How a nanobody met the loops around one short helix of PPIL3

We begin with the patch of target that the binder covered: the end of a short helix and several neighboring loops, offering small residues, exposed backbone, a few aromatic and greasy side chains, and some charge. The target was peptidyl-prolyl cis-trans isomerase-like 3 (PPIL3), from a family of enzymes that help proline-containing chains change shape.

Target sequence: MSVTLHTDVGDIKIEVFCERTPKTCENFLALCASNYYNGCVFHRNIKGFMVQTGDPTGTGRGGSSIWAKKFEDEYSEYLKHNVRGVVSMANNGPNTNGSQFFITYGKQPHLDMKYTVFGKVIDGLETLDELEKLPVNEKTYRPLNDVHIKDITIHANPFAQ

On that patch, Ala30 and Ser34 belonged to the helix. Asn35, Tyr36, Asn38, Gly39, Pro56, Thr57 and the stretch from Ser64 to Lys69 lay in loops, as did Arg142 and Asp146.

The binder was a nanobody, a single antibody domain that usually reaches its target through three loops, CDR1 to CDR3. Its residues are numbered straight along the chain.

Starting binder sequence: QVQLVETGGGLVQAGGSLRLSCAASGNIDKIYIMGWYRQAPGKQRELVAAINIFRYTNYADSVQGRFTISRDNAKNAVYLQMNSLTPEDTAVYFCNANVRLRDPSGRIYPYWGQGTQVTVSS

Structure prediction before any mutation:
Amino acid sequence: MSVTLHTDVGDIKIEVFCERTPKTCENFLALCASNYYNGCVFHRNIKGFMVQTGDPTGTGRGGSSIWAKKFEDEYSEYLKHNVRGVVSMANNGPNTNGSQFFITYGKQPHLDMKYTVFGKVIDGLETLDELEKLPVNEKTYRPLNDVHIKDITIHANPFAQ
Amino acid sequence: QVQLVETGGGLVQAGGSLRLSCAASGNIDKIYIMGWYRQAPGKQRELVAAINIFRYTNYADSVQGRFTISRDNAKNAVYLQMNSLTPEDTAVYFCNANVRLRDPSGRIYPYWGQGTQVTVSS
Repeated sequence: MSVTLHTDVGDIKIEVFCERTPKTCENFLALCASNYYNGCVFHRNIKGFMVQTGDPTGTGRGGSSIWAKKFEDEYSEYLKHNVRGVVSMANNGPNTNGSQFFITYGKQPHLDMKYTVFGKVIDGLETLDELEKLPVNEKTYRPLNDVHIKDITIHANPFAQ
Repeated sequence: QVQLVETGGGLVQAGGSLRLSCAASGNIDKIYIMGWYRQAPGKQRELVAAINIFRYTNYADSVQGRFTISRDNAKNAVYLQMNSLTPEDTAVYFCNANVRLRDPSGRIYPYWGQGTQVTVSS
């Protein structure tokens, strides 16, 4: 199972790890299918660290799961923040997952067993390069010009277009 | 532009019931979450109940089992059936909705109603 984020600066194709993170993937895929992420901005972008999105309010403080409440973490010793392009749920402490997620720009082992890794970028690393270059506000790390997820295509096959 | 209109508030004796209604109108594409918050004098506004587009519900512990939230997607409406009311349920009840507008931004914005007073007498 994979999705393509169609962004203002290019496409990002993400494989989702449904077997190891079944609840997280159920939430993410249902939010994609309902167009919940359409129009979301990349509201926090930190060079060398990660880029964060998935808040349909655009403020960085919003977003909800499909269950209308925060939900539990799904850690795995096989899923770590060990390369560029790891996709992981943002949270505000243990078991506070909603809709926000981030994509790592590199190895971030201090995030392991604190954030649920549920996917990886399998195509569109050039789009990540473009995101990482964007000028941001020096206090909030918000891109000076908003960059959006325009819409999302869901694929049954990771290699489909 | 979205407008939320609450109805159904009022005065009721302890042990009684009320049904709140809220209808959303305006430039609406989808309503992802609708719900009710309440605020008693001197207290912070708190979630009472919410229901999302997938029909999952979330209730405050203090109302679980006594209140039931439902929605009518065709009418863009949300309802709160409040049973076994106590004086501690006295508050202004606010309708809330997270709405995607029909505009090109595609973002979801929160909207609030004006509030309706619920008063439960001993």

Every structure here was computed, and every change in binding was predicted, never measured. The starting design could not be placed dependably on the target. Each mutant was compared with the parent sequence, meaning the best design up to that point.

1. The first mutant carried V99I, in CDR3. With no dependable pose for the parent sequence, nothing certain could be said about what Val99 touched. Predicted affinity rose, and I99 was carried forward. The new isoleucine made no steady contact with the target, so the contacts did not explain the gain. An indirect effect on the loop was possible, but only a guess.

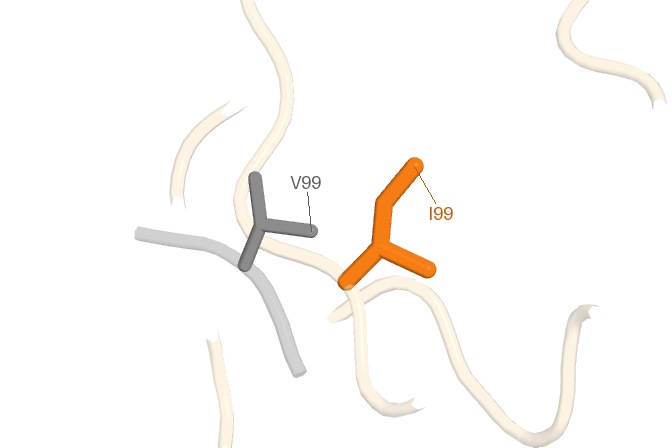
Close-up of V99I, with the old side chain in gray and the new one in orange; no target residue, which would be blue, is close enough to be drawn. These views use one predicted model apiece and draw its polar contacts as dashes; the discussion ignores those that don't recur across predictions.

2. Next came Y32S in CDR1 with F54T in CDR2. Binder Tyr32 hydrogen-bonded to the backbone of target Ser34 and Asn35 and packed against Ser34 and Tyr36. Binder Phe54 lay against target Ala30, Ser34 and Ile66. Predicted affinity fell steeply, and the parent sequence stayed. No reliable pose remained. Both substitutions replaced a large aromatic ring with a small polar side chain, which probably cost packing, though the pair could not be separated.

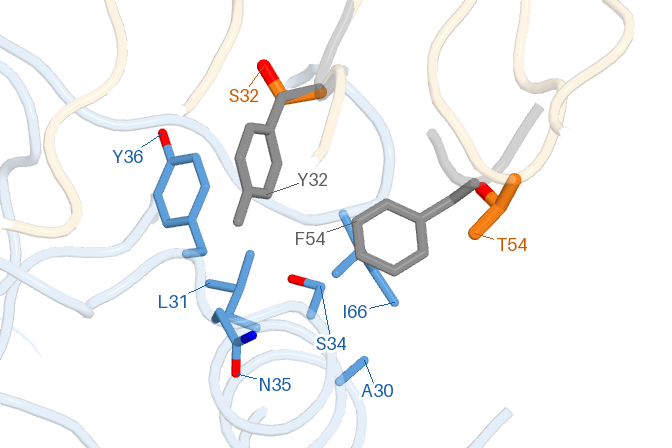
Close-up of Y32S and F54T laid onto the earlier design's pose, with target Ala30, Leu31, Ser34, Asn35, Tyr36 and Ile66.

3. This mutant combined Y56I in CDR2 with S105T and I108A in CDR3. Tyr56 hydrogen-bonded to and packed on target Trp67, Ser105 only grazed Gly39, and Ile108 packed on Tyr36 and Pro56. The prediction was a large fall in affinity, so none of the three was kept. The model lost its confident placement. Alanine was likely too small to replace isoleucine's greasy contact, but the other two substitutions may have contributed.

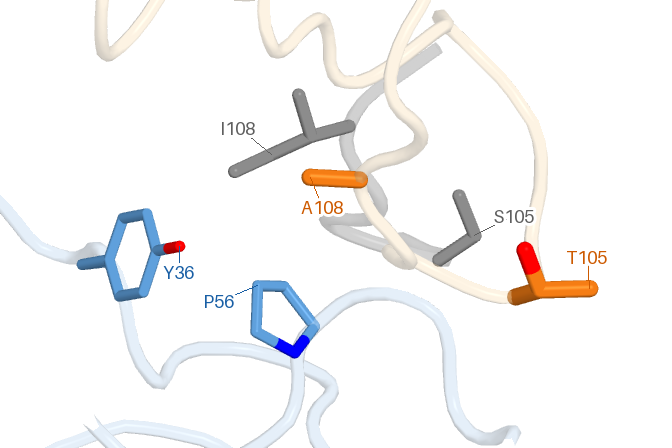
Close-up of S105T and I108A, with target Tyr36 and Pro56.

4. Y32I was paired with G106L in CDR3. Tyr32 held the Ser34 and Asn35 backbone and packed on Ser34 and Tyr36, while Gly106 lightly touched target Asn38. Again predicted affinity fell far, and the parent sequence stood. With no trustworthy pose, the new contacts were unknown. Isoleucine offered grease but neither a ring nor a hydroxyl, a plausible part of the loss.

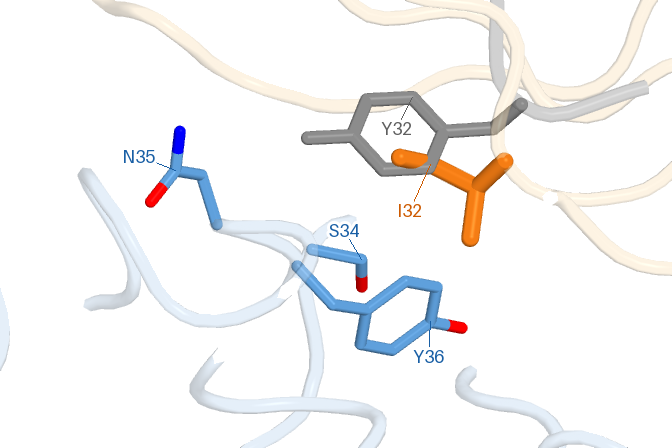
Close-up of Y32I, with target Ser34, Asn35 and Tyr36.

5. Here Y32M stood alone, testing the same tyrosine and its contacts with target Ser34, Asn35 and Tyr36. Much lower affinity was predicted, and the substitution was dropped. The pose became unreliable once more. Because nothing else had changed, the loss belonged to this position: methionine is greasy and flexible, but it probably could not stand in for an aromatic ring with a hydroxyl.

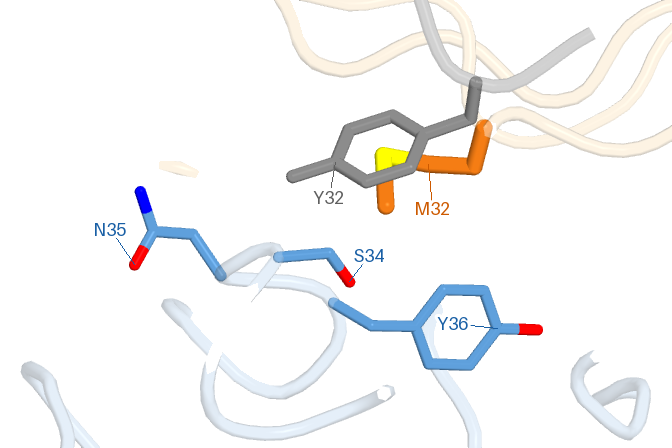
Close-up of Y32M, with target Ser34, Asn35 and Tyr36.

6. T57F in CDR2 and N98E in CDR3 changed two residues that had made no steady contact with the target. Predicted affinity rose, and both substitutions joined the parent sequence. Phe57 now brushed target Trp67, and Glu98 brushed Tyr36. Such light touches offered only a weak explanation, and the gain could not be divided between them.

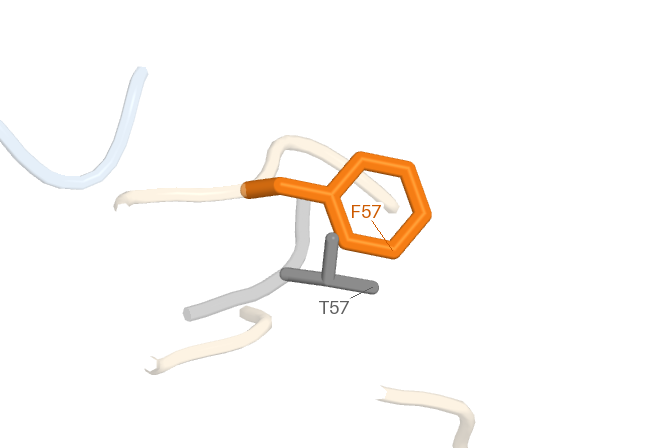
Close-up of T57F; no target residue is close enough to be drawn.

7. F54N came with G106D. Phe54 packed on target Ala30, Leu31, Ser34 and Ile66; Gly106 skimmed Asn38. Down went predicted affinity, by a wide margin, and the parent sequence was unchanged. No dependable pose survived. Asparagine is smaller and polar, so it likely filled this partly greasy site poorly, although the new charge at 106 could also have hurt.

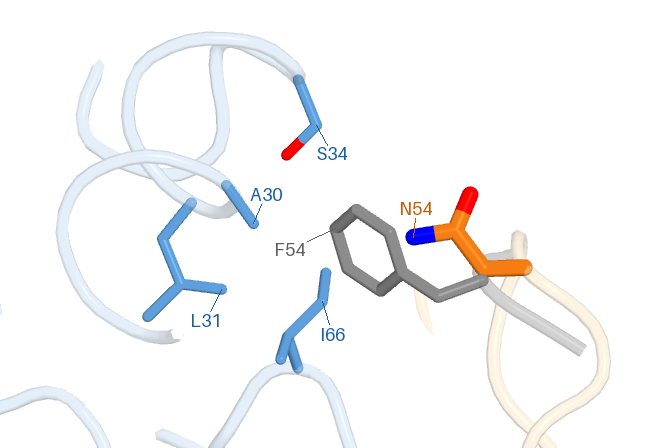
Close-up of F54N, with target Ala30, Leu31, Ser34 and Ile66.

8. R100K was a single substitution in CDR3, where Arg100 hydrogen-bonded to the backbone of target Asn35 and Asn38. Predicted affinity fell, though not drastically, and arginine stayed. Lys100 merely grazed Asn38. Lysine keeps the positive charge but has fewer groups for hydrogen bonding, which may explain the weaker hold.

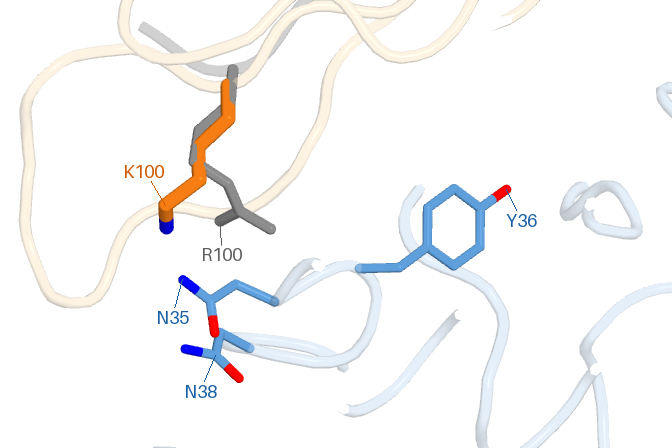
Close-up of R100K, with target Asn35, Tyr36 and Asn38.

9. I33Q in CDR1 was joined by N52D in CDR2. Ile33 lightly touched target Ala68, and Asn52 hydrogen-bonded to the backbone of Ile66. A severe drop in affinity was predicted, and neither substitution was retained. The pose was no longer dependable. The negative charge brought by aspartate may have suited the site badly, but glutamine's added polarity was an equally open suspect.

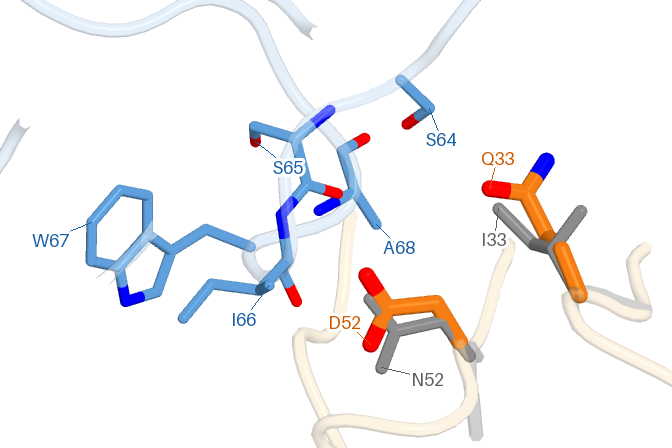
Close-up of I33Q and N52D laid onto the earlier design's pose, with target Ser64, Ser65, Ile66, Trp67 and Ala68.

10. Three substitutions arrived together: I33V, Y56H and I108S. Ile33 touched target Ala68 slightly, Tyr56 packed on Trp67, and Ile108 packed on Tyr36 and Pro56. Predicted affinity fell far, leaving the parent sequence in place. No firm pose came back. Serine, small and polar, probably lost the greasy contact at 108, but this mutant could not show which change mattered most.

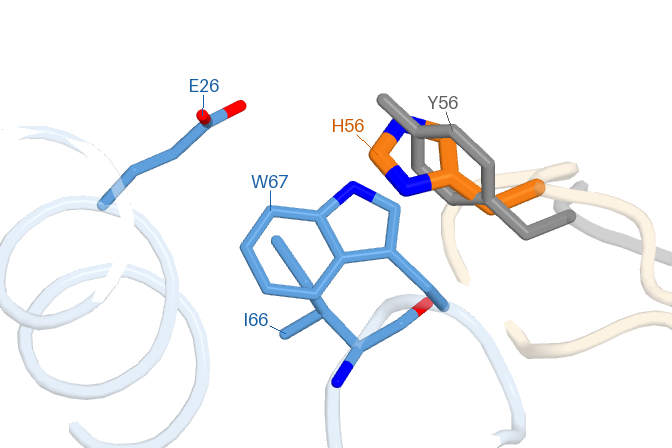
Close-up of Y56H, with target Glu26, Ile66 and Trp67.

11. N52Y and R100G altered two residues that held target backbone: Asn52 at Ile66, and Arg100 at Asn35 and Asn38. The mutant was predicted to bind far less well, and it was set aside. Its pose could not be trusted. Glycine has no side chain to replace arginine's hydrogen bonds, a likely loss, while tyrosine's bulk may also have been unwelcome.

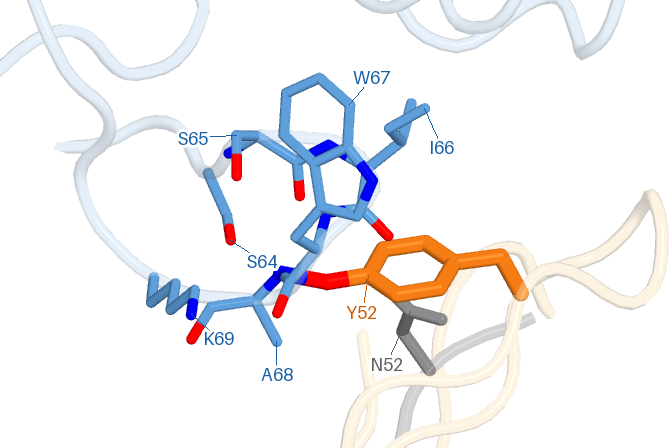
Close-up of N52Y, with target Ser64, Ser65, Ile66, Trp67, Ala68 and Lys69.

12. N52S was combined with Y56H. Asn52 still held the backbone of target Ile66, and Tyr56 packed on Trp67. This time predicted affinity rose, and both substitutions were carried forward. Ser52 kept the hydrogen bond, while His56 packed on Ile66 as well as Trp67. Elsewhere, Glu98 gained a hydrogen bond to Ser64, and Phe54 lost its contact with Leu31. A small polar residue and a smaller aromatic one apparently suited this corner, as a pair.

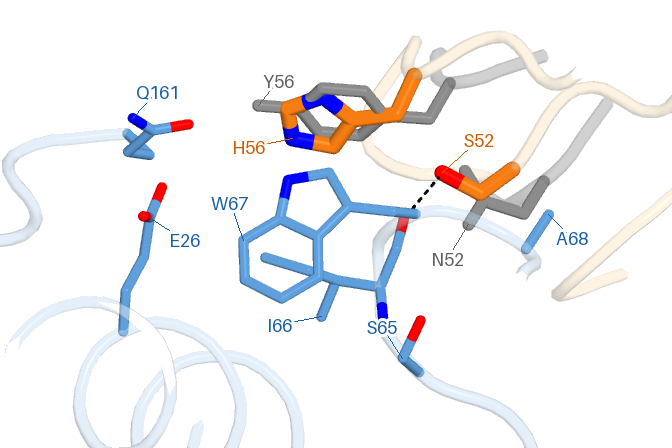
Close-up of N52S and Y56H, with target Glu26, Ser65, Ile66, Trp67, Ala68 and Gln161.

13. Y32F was tested with R107L in CDR3. Tyr32 hydrogen-bonded to the Ser34 backbone and packed on Ser34 and Tyr36. Arg107 formed a salt bridge with target Asp146, despite sitting near the like charge of Arg142. Predicted affinity fell, and the parent sequence held. Phe32 kept the packing but not the hydrogen bond; Leu107 only skimmed Gly39, Pro56 and Thr57. Losing the hydroxyl, the salt bridge or both could account for the decline.

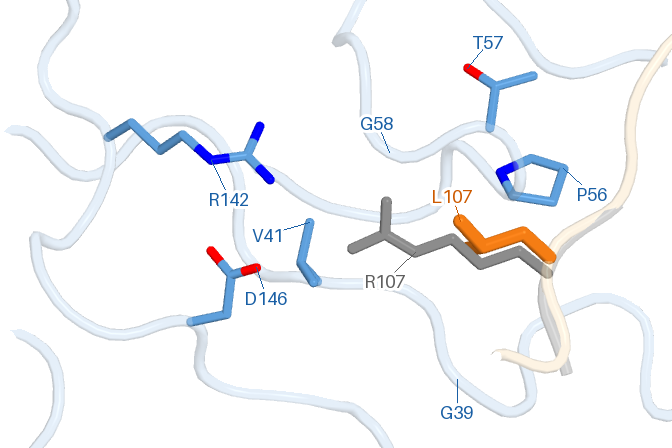
Close-up of R107L, with target Gly39, Val41, Pro56, Thr57, Gly58, Arg142 and Asp146.

14. I108L was a lone, conservative substitution. Ile108 packed on target Tyr36 and Pro56 and shared a backbone-to-backbone hydrogen bond with Pro56. Even so, predicted affinity fell, and isoleucine was kept. Leu108 showed the same listed contacts, so these did not explain the result. A subtle difference in fit was possible, since the two side chains branch differently.

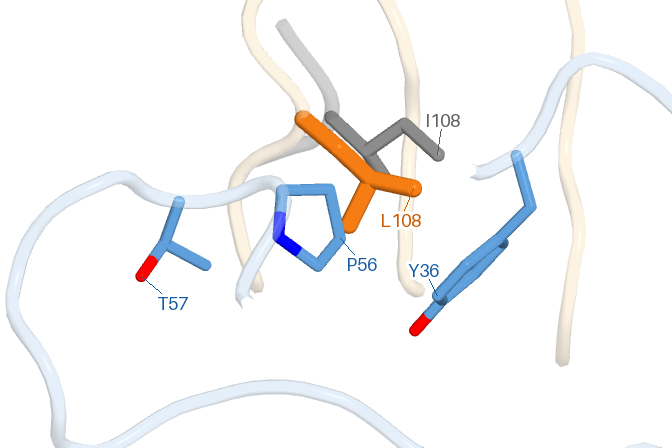
Close-up of I108L, with target Tyr36, Pro56 and Thr57.

15. N58H in CDR2 accompanied R100H. Asn58 hydrogen-bonded to the backbone of target Ala68 and packed on Ala68 and Lys69; Arg100 held the backbone of Asn35 and Tyr36. A large fall in predicted affinity followed, and both originals remained. His58 still packed on Lys69 but lost Ala68, and His100 made no steady contact. The missing hydrogen bonds were the likeliest reason, with the blame unassigned.

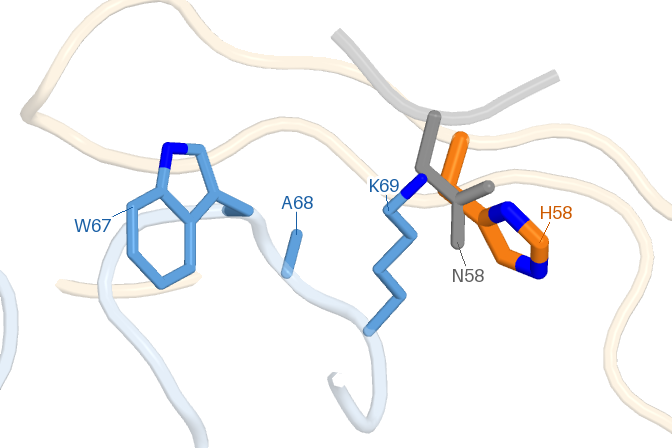
Close-up of N58H, with target Trp67, Ala68 and Lys69.

16. K30N in CDR1, F57T and G106F were introduced together. Lys30 hydrogen-bonded to the backbone of target Ser34, Phe57 brushed Trp67, and Gly106 brushed Asn38. Predicted affinity rose, so all three entered the parent sequence, returning position 57 to threonine. Asn30 lost its contact, Thr57 still brushed Trp67, and Phe106 lightly touched Asn38 and Gly39. Arg107 also packed on Thr57 of the target. Phenylalanine's larger surface may have helped, but the three effects were not separated.

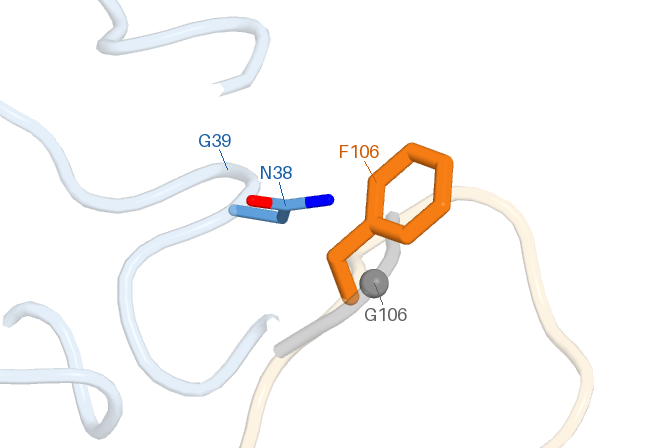
Close-up of G106F, with target Asn38 and Gly39.

17. R100K returned, now with I108L. Arg100 held the backbone of target Asn35, Tyr36 and Asn38; Ile108 packed on Tyr36 and Pro56 and kept its backbone bond to Pro56. Predicted affinity was essentially unchanged, and the parent sequence stayed. Lys100 preserved all three hydrogen-bond partners, and Leu108 added contact with Thr57, while Glu98 lost its bond to Ser64. Those gains and losses may roughly have balanced.

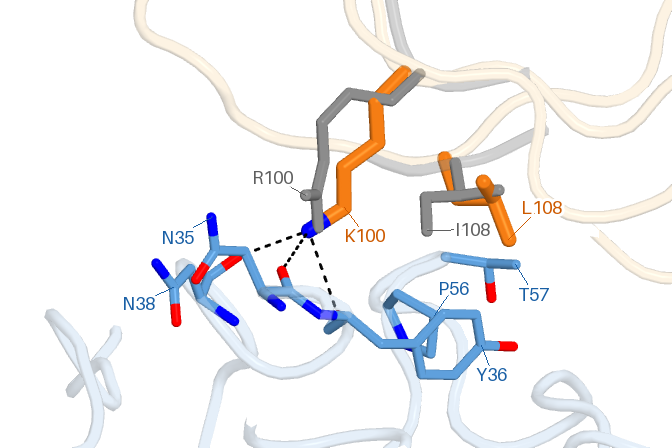
Close-up of R100K and I108L, with target Asn35, Tyr36, Asn38, Pro56 and Thr57.

18. R55G in CDR2 and P110A in CDR3 changed residues without steady target contacts, alongside R100K, where arginine again held Asn35, Tyr36 and Asn38. Predicted affinity fell, and none of the three was adopted. Lys100 kept only the bond to the Asn35 backbone. That thinner hold was a reasonable suspect, though the other two substitutions could have acted indirectly.

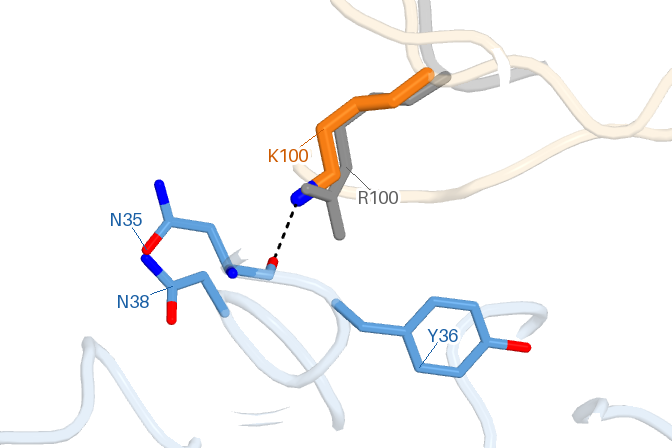
Close-up of R100K, with target Asn35, Tyr36 and Asn38.

The best design overall was therefore the parent sequence left by the sixteenth mutant. It differed from the start by K30N, N52S, Y56H, N98E, V99I and G106F, and its predicted affinity was far higher.

Final binder sequence: QVQLVETGGGLVQAGGSLRLSCAASGNIDNIYIMGWYRQAPGKQRELVAAISIFRHTNYADSVQGRFTISRDNAKNAVYLQMNSLTPEDTAVYFCNAEIRLRDPSFRIYPYWGQGTQVTVSS

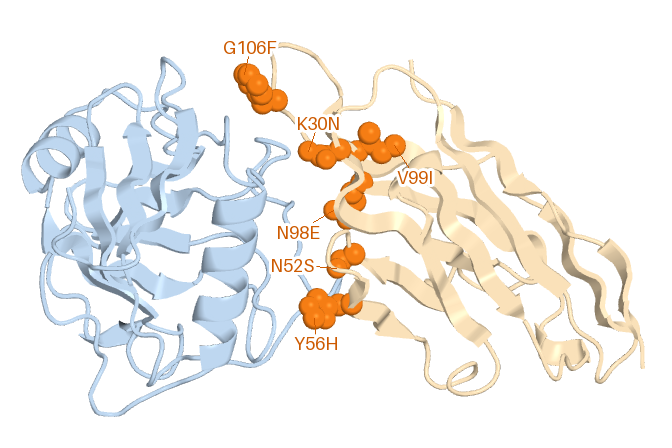
The whole final complex, with the target in pale blue, the binder in pale orange and the side chains that differ from the start as orange spheres.

What, then, did this target want from a binder? At position 32, the predictions favored tyrosine, whose ring met Tyr36 and whose side chain held the Ser34 backbone. Methionine alone was costly there, and phenylalanine was tested only beside another change. At 54, they favored a large aromatic residue against Ala30, Ser34 and Ile66; both smaller polar replacements failed, but always in company.

Position 100 called for a long, positively charged side chain that could hold the backbone of Asn35, Tyr36 and Asn38. Arginine was the safer choice: lysine alone was worse, though it broke even once beside I108L. At 108, a branched, greasy residue suited Tyr36 and Pro56. Isoleucine beat leucine in the direct comparison, and alanine and serine appeared only in mutants that failed badly.

Around Ile66 to Lys69, the favored set was serine at 52, histidine at 56 and asparagine at 58, giving small polar groups and a modest ring. Aspartate or tyrosine at 52 was best avoided, with the caution that neither was tested alone. Arginine at 107 and glutamate at 98 looked useful near Asp146 and Ser64 respectively, but the evidence was less direct; in the final model, Arg107 packed on Thr57 and Gly58 and no longer showed the salt bridge. Isoleucine at 99 helped without touching the target, a reminder that contacts alone did not explain every predicted gain.